Designing a nanobody against an archaeal Toprim domain protein

The target is a Toprim domain-containing protein from a Candidatus Bathyarchaeota archaeon, possibly just one domain of it. Its site combines a glutamate-rich helix near the start of the chain, a neighbouring hydrophobic patch and the loop that ends the chain.

Target sequence: MSLQERLESLMHLLELLAEESDKGLPIIVEGRRDEEALRKLGIRGSVVLSKNFGRSLVDVVDYVQRLGDEAIILVDFDRRGQEWAMNLARNLESAGVTANLQFWREFMHVAGRWVKDVEGIPSFIETLKRKVNRF

Starting nanobody: QVQLQESGGGLVQAGGSLRLSCAASGSTSSIFKMGWYRQAPGKEREFVAAILGRVLPDYADSVKGRFTISRDNAKNTVYLQMNSLKPEDTAVYYCAVKLYGESDYVYWGQGTQVTVSS

Modelled complex:
């Protein structure tokens, strides 16, 4: 995958994510800096912090369950984040909430080699922009 | 097929402002980039500004801080707010659009003249 193809794929994933968020699907990220990154990237729907102070896994699942029957998981891309994603997904499914891991897999495929988390995506886009043709 | 309609060009004194608009119509379901190039007489067309996706701007160094690009996603319209205009900004300004999945193809507008007098 060329740098141009990587930038285009990353931007397309962000467009698709924004469309789902506009439809009302909540996005579960780890911390506030991840949410801030999503806002810089144009995501305007509900974001749930999974590693907020004082919030247990049960609290996160209960809160998400009240929002609807599907949630997008977009946690860290490293090994620890993968373990957390699987644990969160199992608990959401047990509570009747469809755990959508597709965006997480796609972002990890496109960007996971360069960034550890959603917080790093805006900087990575800036790096790609400087290395590719502008139009 | 995408069609582009620019507007907002004109004659303005140095230090003044203009706002360009470009409305995209047709098969606009997946816009990757919208932006502006310009061409002065006897010069090559040069990049001015673009917005990637919904919100991410990019600017040529010569306009950074003076020009602001924005997009109205509902109208598929991109705007270029041009402040502190200089005679060197005099050019025909062209709207450009690239769609996702249409690798390397760029849709161009007809152009709108901007003239900055001293």
């Amino acid at each position: 995958m060329s740098l141009q193809e990587r930038l285009e794929s990353l931007m397309h994933l962000l467009e698709l994510l924004a469309e789902e968020s506009d439809k009302g699907l909540p996005i579960i990220v780890e911390g506030r800096r991840d949410e801030e990154a999503l806002r810089k990237l144009g995501i305007r729907g509900s974001v749930v912090l999974s590693k907020n102070f004082g919030r247990s896994l049960v609290d996160v699942v209960d809160y998400v369950q009240r929002l609807g029957d599907e949630a997008i998981i977009l946690v860290d891309f490293d090994r620890r984040g993968q373990e957390w994603a699987m644990n969160l997904a199992r608990n959401l499914e047990s509570a009747g909430v469809t755990a959508n891991l597709q965006f997480w897999r796609e972002f990890m495929h496109v960007a996971g080699r360069w960034v550890k988390d959603v917080e790093g995506i805006p900087s990575f886009i800036e790096t790609l922009k400087r290395k590719v043709n502008r139009f | 097929q995408v069609q582009l309609q620019e507007s907002g060009g004109g004659l303005v004194q140095a230090g003044g402002s203009l706002r360009l608009s470009c409305a995209a119509s047709g098969s606009t379901s997946s816009i990757f980039k919208m932006g502006w190039y310009r061409q002065a007489p006897g010069k090559e067309r040069e990049f001015v500004a673009a917005i990637l996706g919904r919100v991410l701007p990019d600017y040529a160094d010569s306009v950074k801080g003076r020009f602001t690009i924005s997009r109205d996603n509902a109208k598929n319209t991109v705007y270029l707010q041009m402040n502190s205009l200089k005679p060197e900004d005099t050019a025909v300004y062209y709207c450009a659009v690239k769609l996702y999945g249409e690798s390397d193809y760029v849709y161009w507008g007809q152009g709108t003249q901007v003239t900055v007098s001293s």

Numbering is sequential along each chain, with no antibody scheme. All structures and effects here are computed, and none is confirmed by experiment. Each round makes substitutions in the nanobody and is compared with the baseline, the best design so far.

1. Q: What does Ser103→Gly do in CDR3? A: Predicted binding is about the same, so the baseline stays. Serine has no steady target contact, and glycine only grazes target Glu8. Binder Arg54 loses its contacts with target Glu15 and Ala18, at no evident net cost.

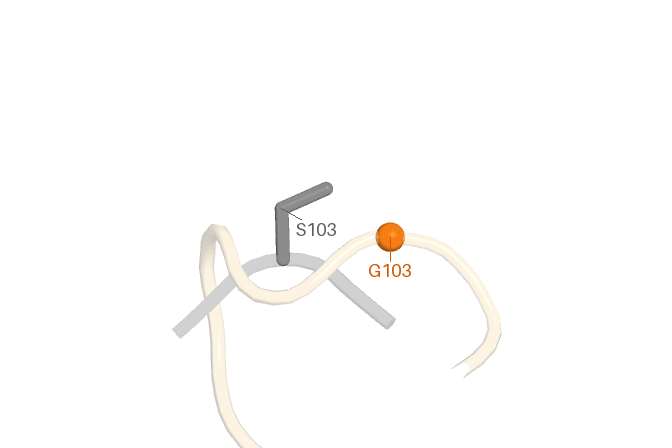
Ser103→Gly, with the old residue gray and the new orange; target residues, blue in close-ups, are too distant to appear here. These views use one predicted model apiece and draw its polar contacts as dashes; the text goes by what most predictions agree on, which may be fewer bonds.

2. Q: How does Val55→Tyr fare in CDR2? A: It is predicted to impair binding, and valine stays. Valine rests against target Leu41 and Gly42, whereas tyrosine keeps only Gly42. Binder Leu52 also leaves target Met11, suggesting that the bulky ring shifts the loop.

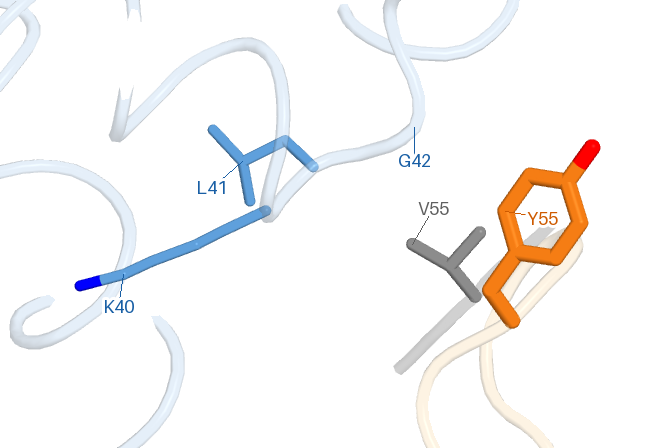
Val55→Tyr beside target Lys40, Leu41 and Gly42.

3. Q: What about its neighbour, Arg54→Ile? A: Predicted binding is greatly impaired, so arginine stays. It forms salt bridges with target Glu15 and Asp22 and lies against Ala18, which apparently outweighs the like charge of nearby target Arg44. Isoleucine cannot pair with acids, and the variant has no reliable placement.

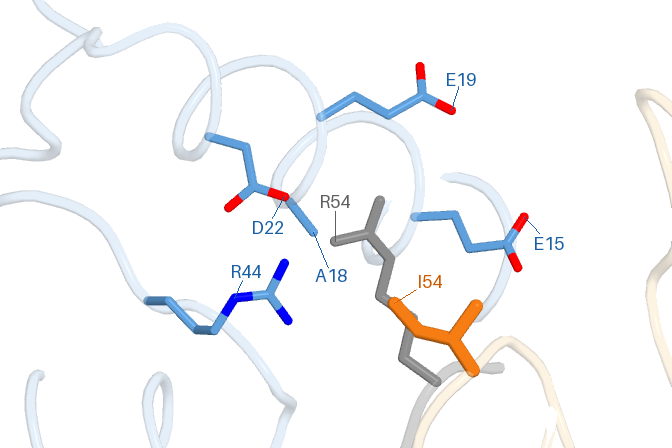
Arg54→Ile with target Glu15, Ala18, Glu19, Asp22 and Arg44.

4. Q: What follows from Tyr105→Lys in CDR3? A: This is predicted to improve binding and joins the baseline. Neither side chain touches the target steadily, so contacts do not explain the gain. Added positive charge might suit the acidic helix, but that is conjecture.

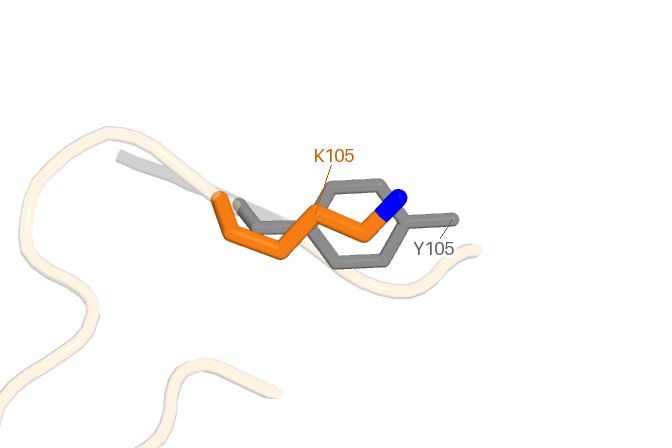
Tyr105→Lys, with no target residue near enough to draw.

5. Q: In CDR1, what does Phe32→Val do? A: Predicted binding improves, and valine is carried forward. It keeps phenylalanine's contacts with target Glu8 and Met11 and adds His12. Binder Ser29 gains hydrogen bonds to target His12 and Glu19, and binder Lys33 meets target Arg134, although binder Leu56 loosens from target Met11, Leu41 and Ile125. The smaller side chain may let CDR1 settle closer to the helix.

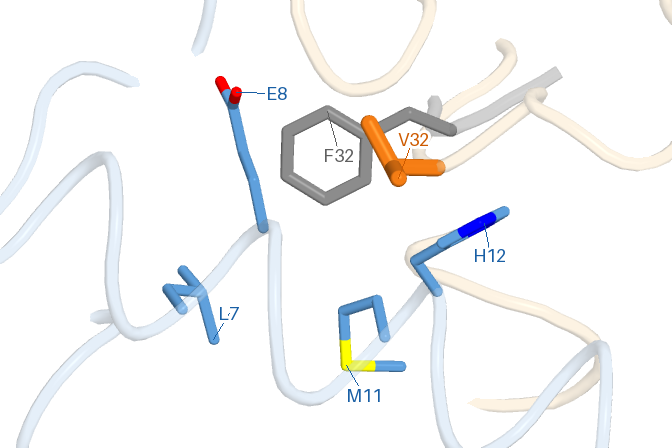
Phe32→Val with target Leu7, Glu8, Met11 and His12.

6. Q: How does Leu52→Ile fare in CDR2? A: It is predicted to impair binding severely and is dropped. Leucine touches target Leu7, Met11 and Lys129, while isoleucine misses Leu7. Binder Lys33 and Phe47 also lose contact with target Arg134 and Phe135 respectively, though binder Tyr37 gains a hydrogen bond to the latter's backbone. Branching nearer the backbone probably fits this spot poorly.

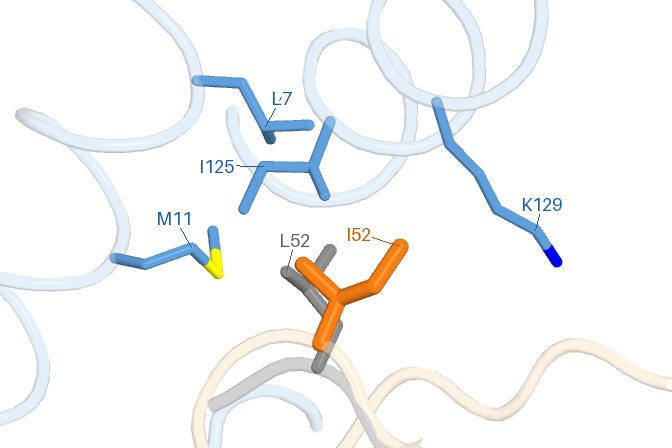
Leu52→Ile among target Leu7, Met11, Ile125 and Lys129.

7. Q: What happens with Gly53→Asp/Tyr100→Thr? A: Predicted binding is greatly impaired, and neither is kept. Gly53 brushes target Met11, and Tyr100 lies across target Glu8, Ser9 and His12. The variant cannot be placed with confidence. A new charge near the acidic helix or the missing ring could be responsible.

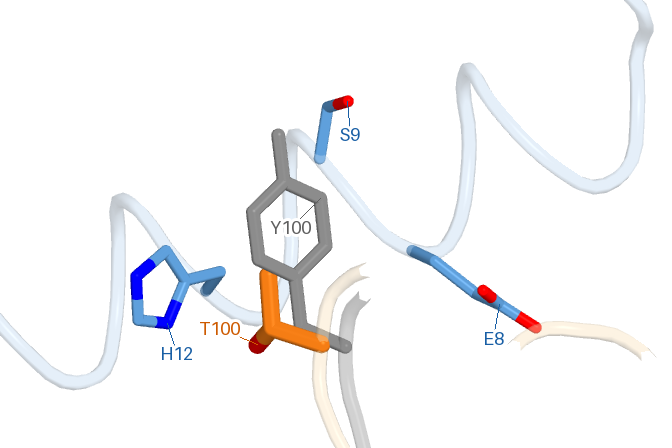
Tyr100→Thr, laid onto the baseline's pose, with target Glu8, Ser9 and His12.

8. Q: And Asp58→Trp/Val97→Trp? A: The pair is predicted to impair binding sharply, so the baseline holds. Position 58 trades a salt bridge with target Arg134 for packing against Lys129 and Arg134, while position 97 still only skims target Phe135. Binder Ser29 loses both hydrogen bonds, and binder Val32 leaves target His12. The added bulk may displace CDR1, but neither substitution can be blamed alone.

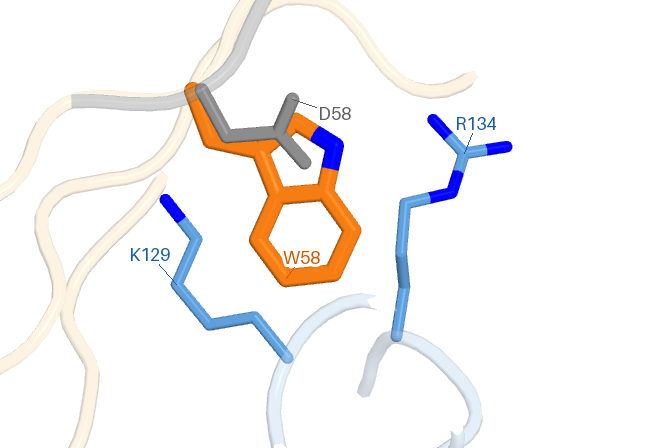
Asp58→Trp beside target Lys129 and Arg134.

9. Q: What comes of Ser29→Tyr/Tyr100→Arg? A: Binding is predicted to be much impaired, and both are discarded. With no trustworthy pose, the new contacts are unknown. Tyrosine may not fit where Ser29 bonds to target His12 and Glu19, or arginine may poorly replace the ring covering target Glu8, Ser9 and His12.

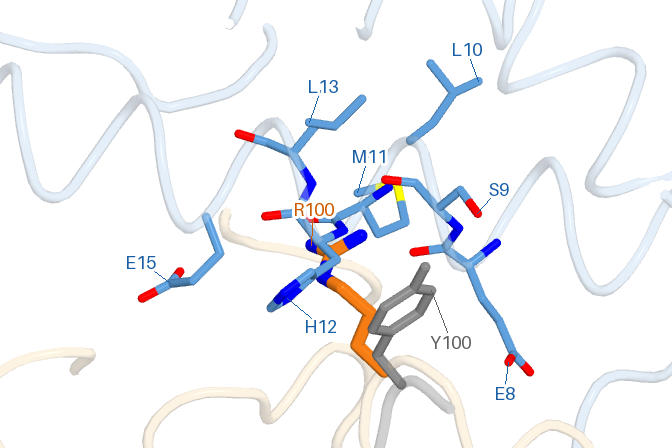
Tyr100→Arg, laid onto the baseline's pose, near target Glu8, Ser9, His12 and Glu15.

10. Q: What does Val55→Ile do? A: It impairs predicted binding, so valine remains. Both residues contact target Leu41 and Gly42. Elsewhere, binder Lys98 gains packing against target Glu8, but binder Ser29 loses its backbone bond to target His12 and binder Lys33 leaves target Arg134. Even one extra carbon may nudge the nanobody.

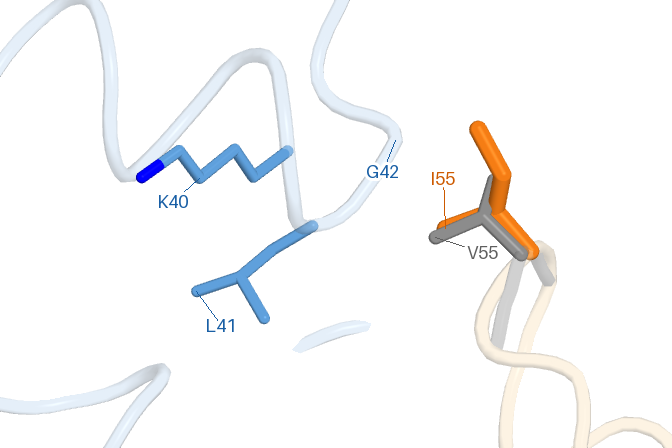
Val55→Ile beside target Lys40, Leu41 and Gly42.

11. Q: How about Leu56→Ile, next along CDR2? A: Predicted binding is essentially unchanged, and leucine stays. Its glancing contacts give way to firmer ones with target Ile125 and Lys129, and binder Lys98 settles against target Glu8. Close packing at position 56 seems to matter little.

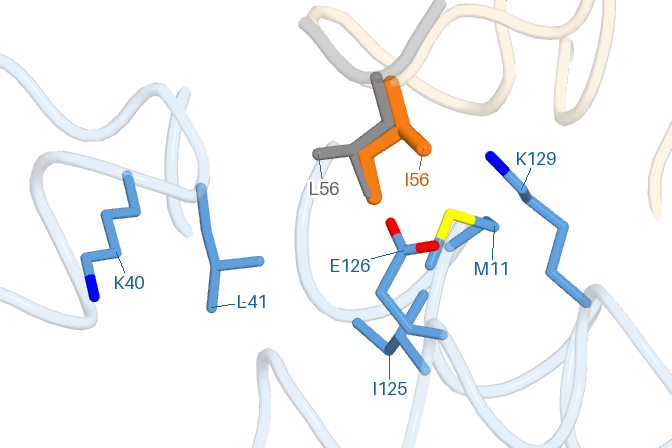
Leu56→Ile with target Met11, Leu41, Ile125 and Lys129.

12. Q: What is the effect of Val55→Leu/Lys98→Arg? A: Together they are predicted to impair binding greatly, and neither is retained. The variant has no dependable pose. Leucine may crowd target Leu41 and Gly42. Arginine keeps the charge but may fit badly where Lys98 pairs with target Glu8 and leans on Phe135. The two effects cannot be separated.

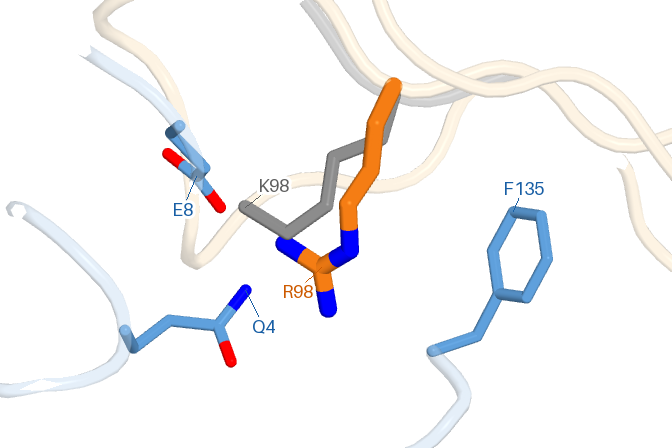
Lys98→Arg, laid onto the baseline's pose, with target Gln4, Glu8 and Phe135.

13. Q: Where does Leu52→Pro lead? A: Predicted binding is severely impaired, leaving the baseline in place. The variant's position on the target is uncertain. Proline probably cannot span target Leu7, Met11 and Lys129 as leucine does, and its constrained backbone may distort CDR2.

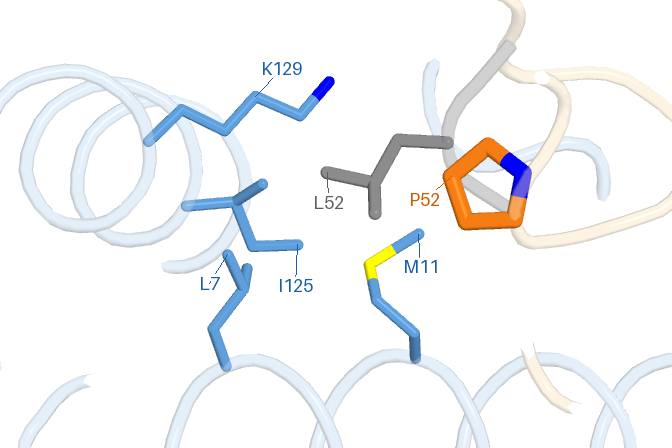
Leu52→Pro with target Leu7, Met11, Ile125 and Lys129.

14. Q: What happens with Ser30→Arg/Asp58→Glu? A: The pair is predicted to improve binding and enters the baseline. Arg30, like serine, only grazes target His12. Glu58 makes no steady contact, giving up the salt bridge to target Arg134, but binder Asp104 forms one instead. Binder Lys98 gains packing against target Glu8, while binder Lys33 and Phe47 lose contacts with the target's terminal loop. The new pairing may help, though neither substitution can be credited alone.

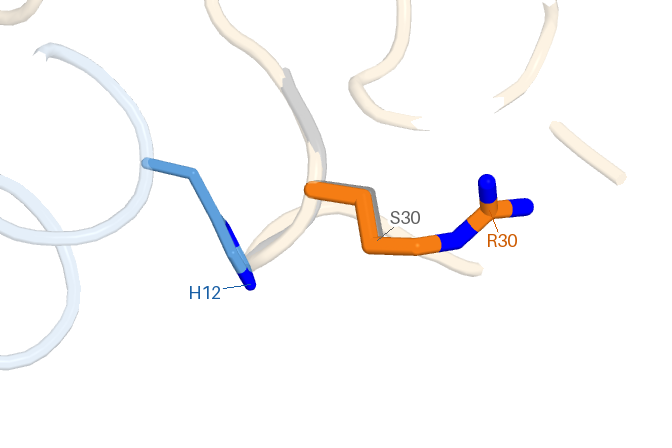
Ser30→Arg beside target His12.

15. Q: How does Ser29→Val fare in CDR1? A: It is predicted to impair binding greatly, so serine stays. The hydrogen bond to target Glu19 is replaced by a backbone bond to target His12. Valine has no hydroxyl to offer the glutamate, which probably explains the loss.

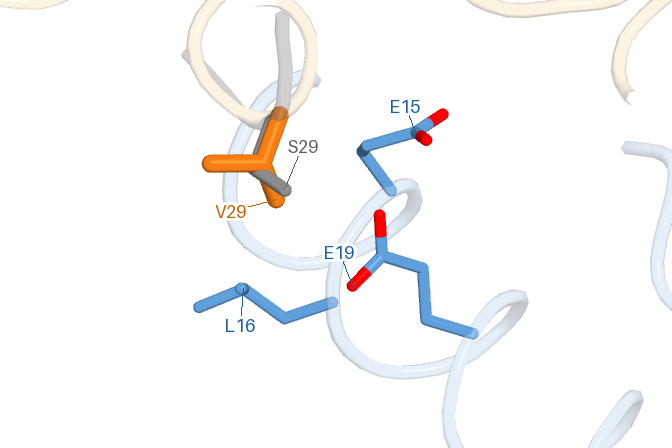
Ser29→Val with target Glu15, Leu16 and Glu19.

The best design comes from round 14 and carries Ser30→Arg/Phe32→Val/Asp58→Glu/Tyr105→Lys. It is predicted to bind far better than the start, with a confidently modelled interface.

Final nanobody: QVQLQESGGGLVQAGGSLRLSCAASGSTSRIVKMGWYRQAPGKEREFVAAILGRVLPEYADSVKGRFTISRDNAKNTVYLQMNSLKPEDTAVYYCAVKLYGESDKVYWGQGTQVTVSS

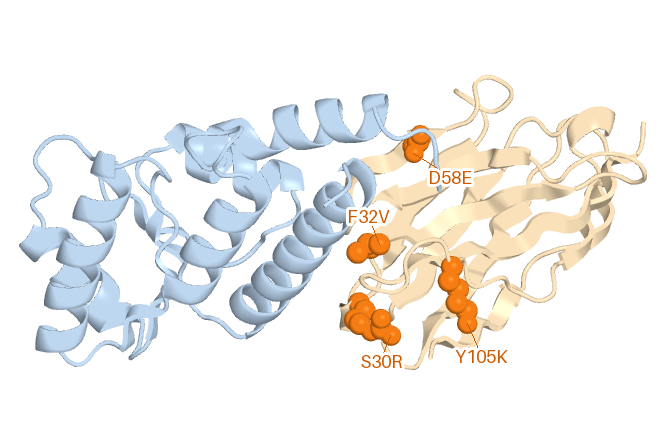
The final complex, with the target pale blue, the nanobody pale orange and the substituted side chains as orange spheres.

Along the target's acidic helix, the predictions favor a nanobody with Ser29 hydrogen bonding to target Glu19, a compact Val32 against target Glu8, Met11 and His12, and a positive Arg54 pairing with target Glu15 and Asp22. Binder Lys98 and Tyr100 also meet this helix around Glu8, though neither is tested alone.

At the hydrophobic contacts, they favor particular shapes: binder Leu52 reaching target Leu7, and binder Val55 on target Leu41 and Gly42. Target Phe135 is surrounded by binder Lys33, Tyr37, Ala96, Lys98 and Val106, while target Arg134 takes an acidic partner, finally Asp104. Lysine is favored at binder position 105 despite making no steady contact.

The predictions argue against enlarging the nanobody's Val55, reshaping its Leu52, or replacing its Ser29 or Arg54 with a hydrophobic residue.